Scientist: The target is an inositol monophosphatase family protein from Nocardiopsis: PPRPAPPGRGVLTDNTPGPEGIARRVGDRFGYGGYLESGSISLKLCLVAEGSAHLFVKDVPVRDWDVAAPALVLEEVGGLVTRLDGSPFDYRGPYEHTGLVGAADPAACRAVSDWLGC

The starting minibinder is: GKLRNYIAIERYKDKNGNDQYAISFFVEDENGKLEVSFFPLPNYSLERAKRIAKAVAKRVPGVEGIFYILRDISFEEAIKKFGSAEEFRKLLS

In silico complex, binder last:
Amino acid sequence: PPRPAPPGRGVLTDNTPGPEGIARRVGDRFGYGGYLESGSISLKLCLVAEGSAHLFVKDVPVRDWDVAAPALVLEEVGGLVTRLDGSPFDYRGPYEHTGLVGAADPAACRAVSDWLGC
Amino acid sequence: GKLRNYIAIERYKDKNGNDQYAISFFVEDENGKLEVSFFPLPNYSLERAKRIAKAVAKRVPGVEGIFYILRDISFEEAIKKFGSAEEFRKLLS
């Protein structure tokens, strides 16, 4: 089932010591007060899937093979991964995309992508 | 050049010494270099890991095979071991 972030206590994950750029903007907008530093895109999506984090958002290039397995796992546990504009990854080319949103709760995922307005 | 895609199910030891599974996605680029994306499946059974791997292969076009690499190697060794096309091809032989 979806795992909504508790108000004010949701956990973002990114690869910097504290939230910066898009992660900071999203965290401020939606009240994510927690933060977890982690390295690769796949590991951050794993943190969301296993429950250590609620949201991962990034606006750097991502590749289909960094996303395909984590997206299926996140969906299986009630979450969602989309492109920044909220559209699904379809893996039919091109294999690189700008960014992603991954969340433990699909409603949170869509809220973030809607707010970003891509 | 056409990219060649493969999926593997790998077994590794976690920090506590327990068997864990992972999905590895291997892409061979036009220069023959393998790129690897490694995704742990914490506390998954082998059968569940197989279902995920099959689902990935169905969703992503161009996957040429699913391989079962059931070796007791560390997470760090698995990442390093499959980071080159030469090492990967040797395993497939």

What does the site look like?

Colleague: It is largely helical. The binder's Phe39 lies among the target's Ser42, Cys46, Ala69, Pro70 and Val73, while its Phe25 and Val27 meet target Trp65. Its first helix covers target Leu72 and Tyr91, and its Glu35 pairs with target Arg63. All structures and outcomes here are a model's predictions, not laboratory measurements.

Scientist: The first trial mutates the binder's leucine 70 to proline. What happens?

Colleague: Predicted binding is essentially unchanged. Proline often disrupts strands, but neither residue at this fourth-strand position keeps contact with the target. The starting design remains the parent, the best so far on which mutations are made.

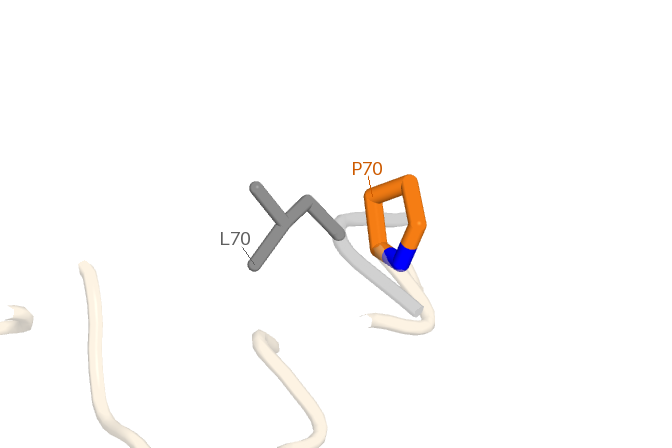
Leucine 70 to proline, with the old side chain gray, the new one orange, and no target residue (blue in these close-ups) near enough to draw. The close-ups each come from a single predicted structure, whose polar contacts are dashed; the text counts only contacts that most of the models share.

Scientist: What about asparagine 5 to methionine?

Colleague: Predicted binding is stronger, and this becomes the parent. Neither side chain holds a contact with the target, so the interface doesn't explain it. Methionine may simply suit the first strand better.

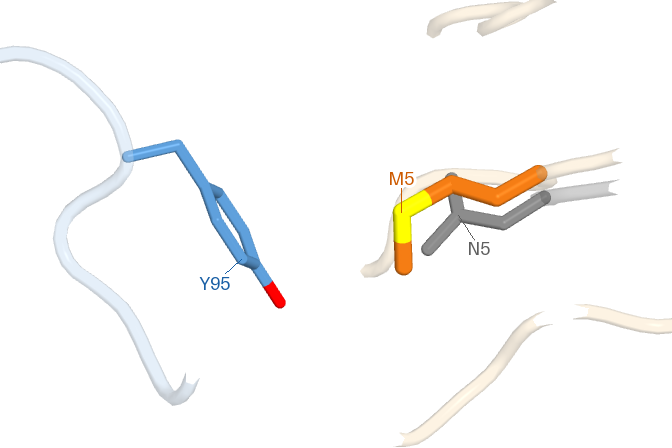
Asparagine 5 to methionine, with target Tyr95.

Scientist: And valine 60 to methionine?

Colleague: Predicted binding stays about level, so valine stays. In this loop, valine touches target Tyr91, while methionine also reaches Asp64, Trp65 and Tyr95. Binder Met5 gains contacts too, but binder Pro61 leaves Tyr91 and binder Ser37 loses its hydrogen bond to target Ser42. The changes may offset each other.

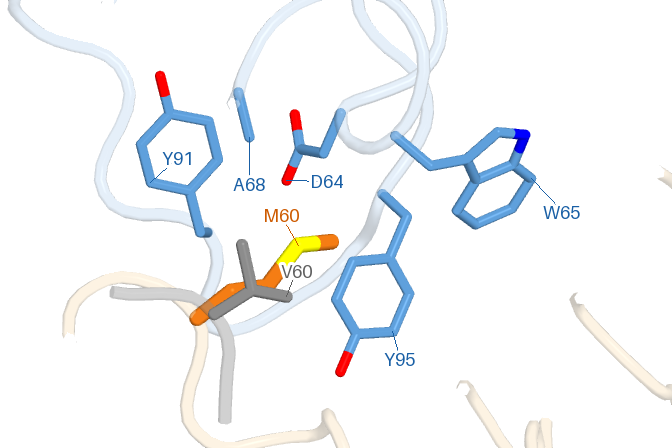
Valine 60 to methionine, with target Asp64, Trp65, Ala68, Tyr91 and Tyr95.

Scientist: How does valine 36 to serine fare?

Colleague: It improves predicted binding and is carried forward. Valine, in the third strand, stays clear of the target, and serine only grazes its Trp65. Binder Phe25 gains target Ala68 and binder Ile52 gains target Leu72, though binder Ser37 loses hydrogen bonds to target Ser42 and Asp66. The binder may settle into closer hydrophobic contact.

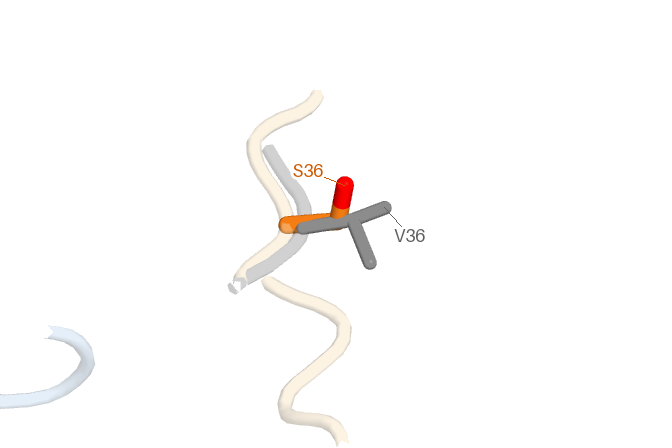
Valine 36 to serine, with no target residue in drawing range.

Scientist: And valine 60 to methionine on this new parent?

Colleague: Predicted binding is weaker, so it is dropped. Methionine keeps target Tyr91 and adds Asp64 and Ala68, but binder Pro61 again leaves Tyr91, and binder Glu35 leaves target Trp65. In neither background does the longer reach help, perhaps because it displaces a neighbor.

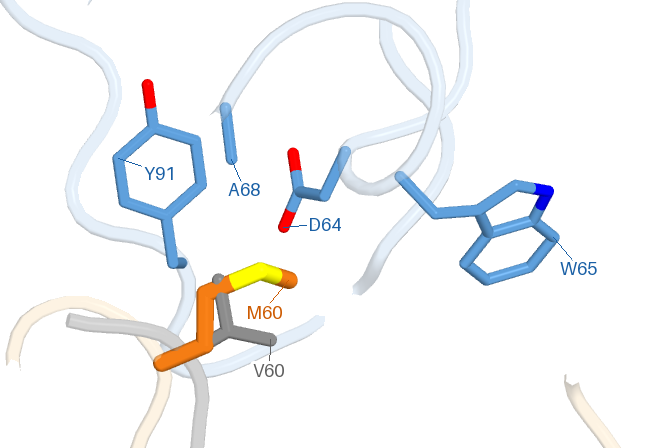
Valine 60 to methionine, with target Asp64, Trp65, Ala68 and Tyr91.

Scientist: What does phenylalanine 25 to isoleucine do?

Colleague: It reduces predicted binding. From the second strand, phenylalanine spans target Trp65 and Ala68, whereas isoleucine reaches only Trp65. Binder Ile52 also loses target Leu72. The broad ring probably fills this space better.

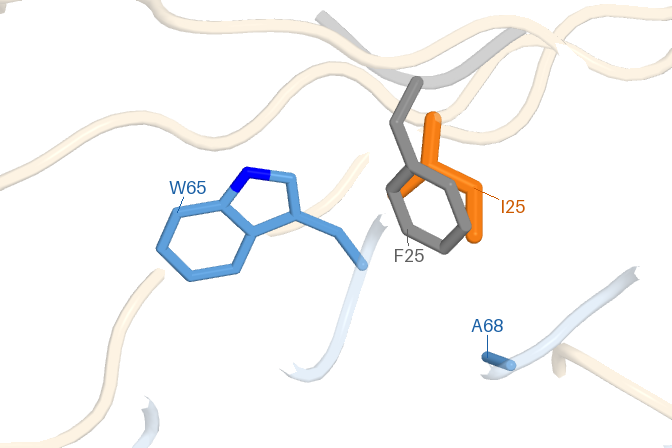
Phenylalanine 25 to isoleucine, with target Trp65 and Ala68.

Scientist: What about glycine 83 to lysine?

Colleague: Predicted binding is improved, giving a new parent. The loop glycine brushes target Gly39 and Leu43, and lysine has no lasting contact, so the contacts leave this gain unexplained.

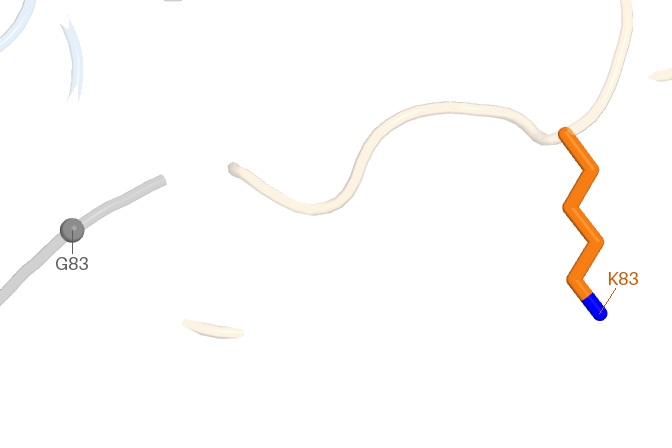
Glycine 83 to lysine, with the old binder laid onto the new pose and no target residue close enough to draw.

Scientist: And leucine 92 to phenylalanine?

Colleague: Predicted binding hardly moves, and the parent stands. Both residues sit in the binder's third helix without engaging the target.

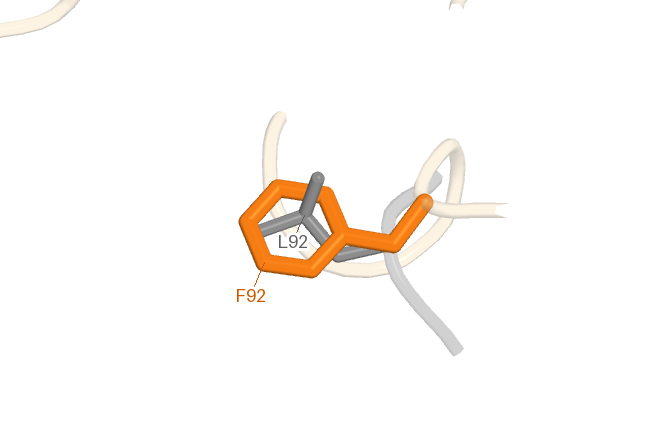
Leucine 92 to phenylalanine, with no target residue near enough to show.

Scientist: What comes of phenylalanine 25 to arginine?

Colleague: Predicted binding is much weaker. Arginine keeps target Trp65 and forms a salt bridge with Asp66, but gives up Ala68, and binder Pro42 separates from target Glu50. The bridge apparently cannot repay losing the ring and putting a charge in a hydrophobic patch.

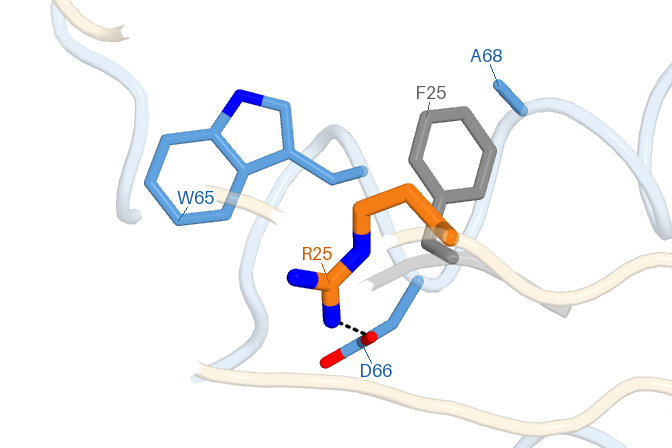
Phenylalanine 25 to arginine, with target Trp65, Asp66 and Ala68.

Scientist: How about glutamate 35 to aspartate?

Colleague: Predicted binding is about the same, so glutamate stays. The shorter acid, on the third strand, preserves the salt bridge to target Arg63 and the contact with Trp65. Its added hydrogen bond to Trp65 brings no evident benefit.

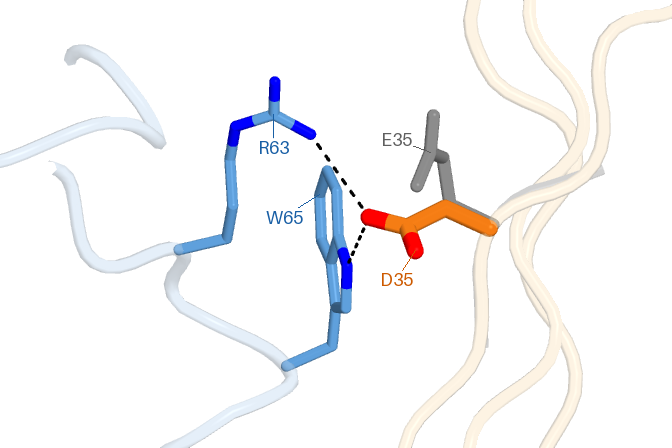
Glutamate 35 to aspartate, with target Arg63 and Trp65.

Scientist: And arginine 59 to glutamate?

Colleague: Predicted binding shows no real change, and the parent is kept. Arginine, in the first helix, pairs with target Glu75 and lies against Leu72 and Tyr91. Glutamate keeps only Tyr91, and binder Ile52 and Val56 lose Leu72 too. The salt bridge seems dispensable, perhaps because water competes for such charges.

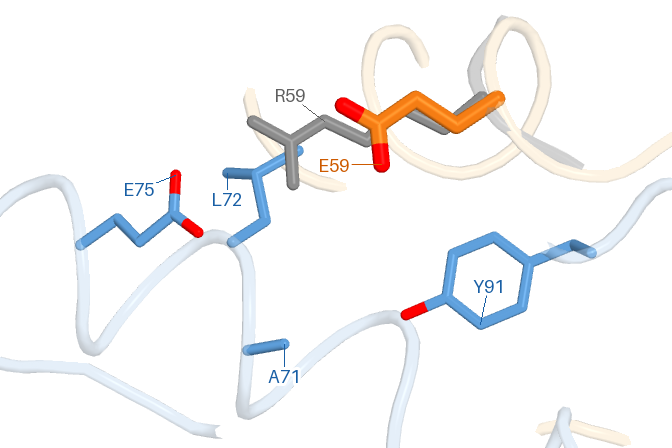
Arginine 59 to glutamate, with target Ala71, Leu72, Glu75 and Tyr91.

Scientist: What happens with phenylalanine 38 to leucine?

Colleague: Predicted binding is sharply reduced. This third-strand phenylalanine only skims target Ser42 and Leu43. With leucine, the backbone hydrogen-bonds to Ser42, but binder Pro42 loses target Glu50. The ring may support the binder's own shape.

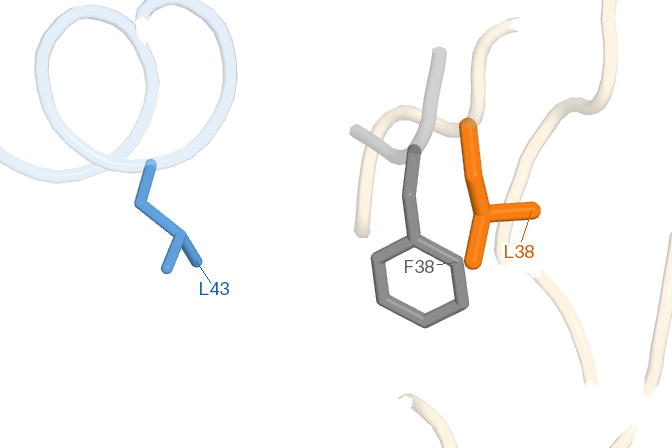
Phenylalanine 38 to leucine, with target Leu43.

Scientist: What about serine 37 to threonine?

Colleague: Predicted binding holds level, so serine remains. Serine hydrogen-bonds to the backbone of target Trp65, whereas threonine rests against that residue. Binder Met5 gains Trp65 as binder Glu35 loses it. An extra methyl group seems to fit.

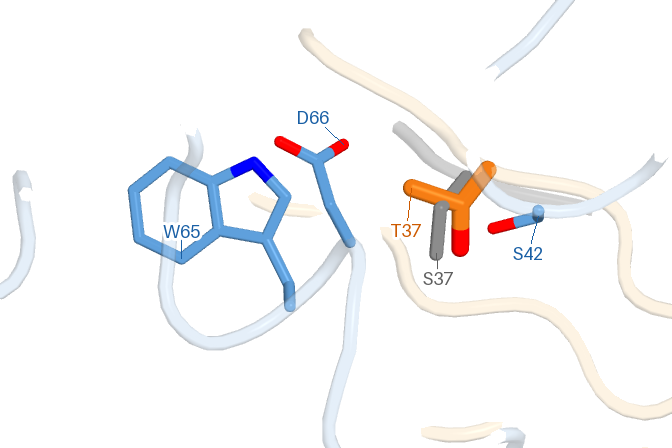
Serine 37 to threonine, with target Ser42, Trp65 and Asp66.

Scientist: And glutamate 35 to methionine?

Colleague: Predicted binding is effectively unchanged, as is the parent. Methionine loses the salt bridge to target Arg63 but still touches Trp65, as both acids do. Charge appears optional here.

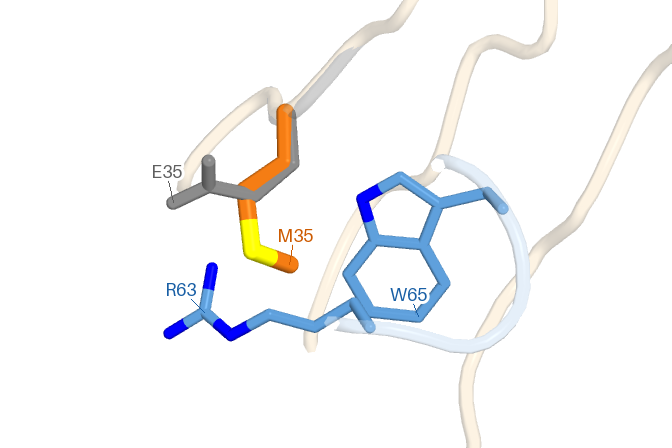
Glutamate 35 to methionine, with target Arg63 and Trp65.

Scientist: How does isoleucine 23 to tyrosine do?

Colleague: Predicted binding becomes far weaker. Both second-strand residues touch target Ala69, but with tyrosine the binder's Phe25, Glu35 and Pro42 lose target Ala68, Trp65 and Glu50, respectively. The larger ring plausibly props the surfaces apart.

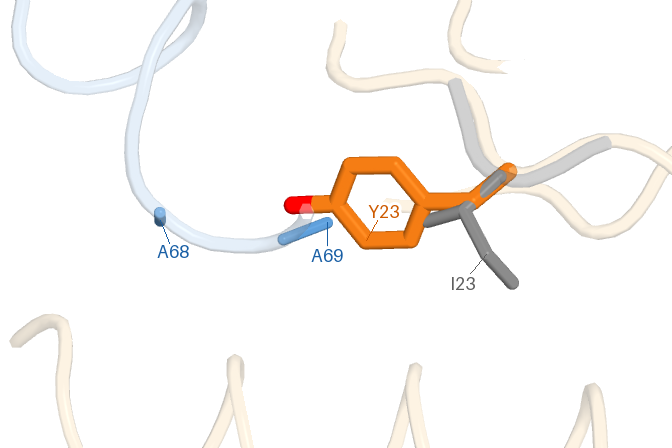
Isoleucine 23 to tyrosine, with target Ala68 and Ala69.

Scientist: What about phenylalanine 38 to isoleucine?

Colleague: Predicted binding is reduced, though less than with leucine. The backbone bond to target Ser42 again replaces the ring's light contacts, while binder Pro42 loses target Glu50 and binder Phe25 loses target Ala68. Hydrophobicity alone seems insufficient.

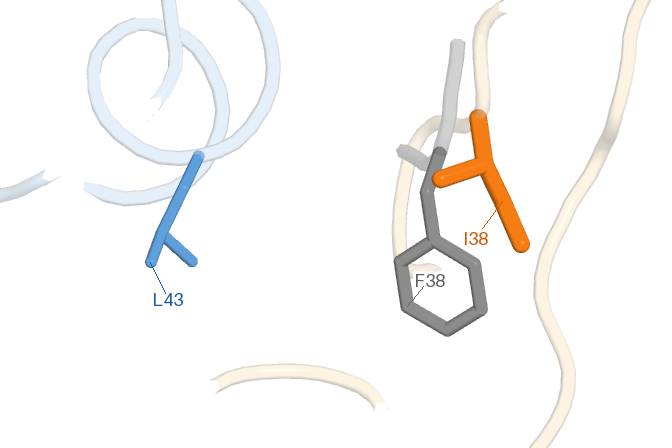
Phenylalanine 38 to isoleucine, with target Leu43.

Scientist: And leucine 41 to glutamine?

Colleague: Predicted binding is much reduced. The loop leucine just reaches target Val73, and glutamine holds no contact. The flanking binder residues, Pro40 and Pro42, lose target Cys46 and Glu50, respectively, suggesting that the nonpolar leucine positions this loop.

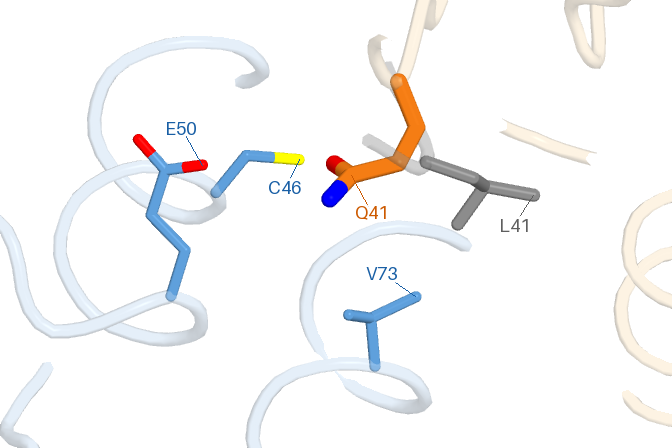
Leucine 41 to glutamine, with target Cys46, Glu50 and Val73.

Scientist: What does phenylalanine 38 to tryptophan give?

Colleague: Far weaker predicted binding. The backbone bond to target Ser42 appears again, but binder Pro42 loses target Glu50 and binder Phe75 loses target Leu43. Since smaller and larger replacements both fall behind, phenylalanine's particular shape probably matters.

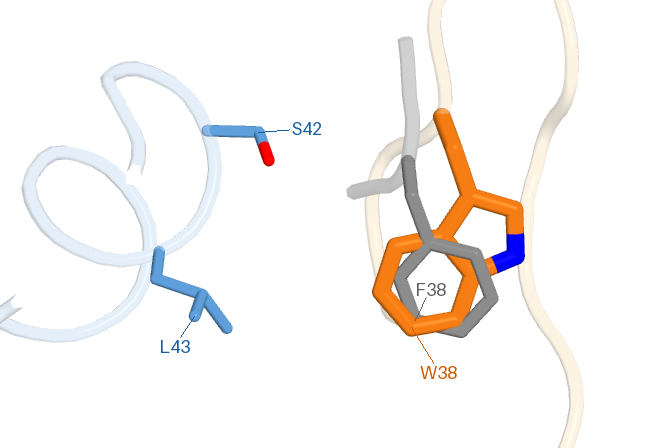
Phenylalanine 38 to tryptophan, with target Ser42 and Leu43.

Scientist: And serine 37 to tryptophan?

Colleague: Predicted binding is greatly reduced. Tryptophan trades serine's bond to the target's Trp65 backbone for contacts with Arg63, Trp65 and Asp66, including a hydrogen bond to Asp66. Yet binder Phe25 loses target Ala68, and binder Pro42 loses target Glu50. A space that accepts threonine is probably too tight for this ring.

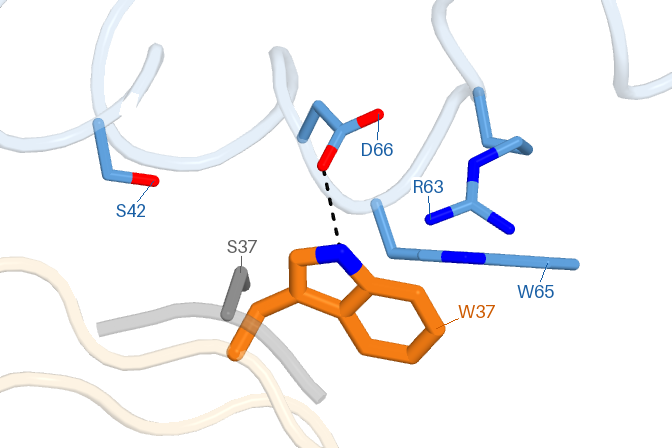
Serine 37 to tryptophan, with target Ser42, Arg63, Trp65 and Asp66.

Scientist: Which design is best overall?

Colleague: The one combining asparagine 5 to methionine, valine 36 to serine and glycine 83 to lysine. Its predicted binding is far stronger than the start's, and its modelled interface is confident: GKLRMYIAIERYKDKNGNDQYAISFFVEDENGKLESSFFPLPNYSLERAKRIAKAVAKRVPGVEGIFYILRDISFEEAIKKFKSAEEFRKLLS

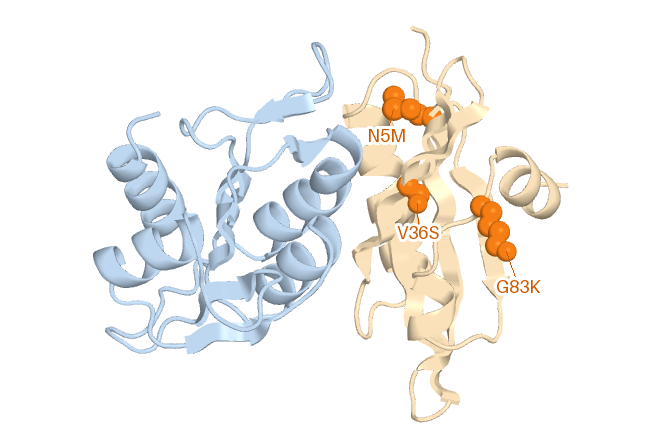
The final complex, with the target pale blue, the binder pale orange and side chains that differ from the start as orange spheres.

Scientist: So what does this target want from a binder?

Colleague: The predictions favor a closely fitted hydrophobic face. The binder's Phe25 covers target Trp65 and Ala68, and its compact Ile23 meets target Ala69. Binder Phe39, Ile52 and Val56 cover the patch around target Ala69, Leu72 and Val73, though no trial varies them. Binder Val60 and Pro61 meet target Tyr91.

On the binder, they also favor a small side chain at 37, phenylalanine at 38 and leucine at 41. Every large drop in predicted binding accompanies binder Pro42 leaving target Glu50, which may signal a shifted fit. Met5, Ser36 and Lys83 help despite little direct contact, while the salt bridges from 35 and 59 each look optional. Avoid bulky rings at 23 and 37, charge at 25 and a polar residue at 41, even when the change offers a new hydrogen bond or salt bridge.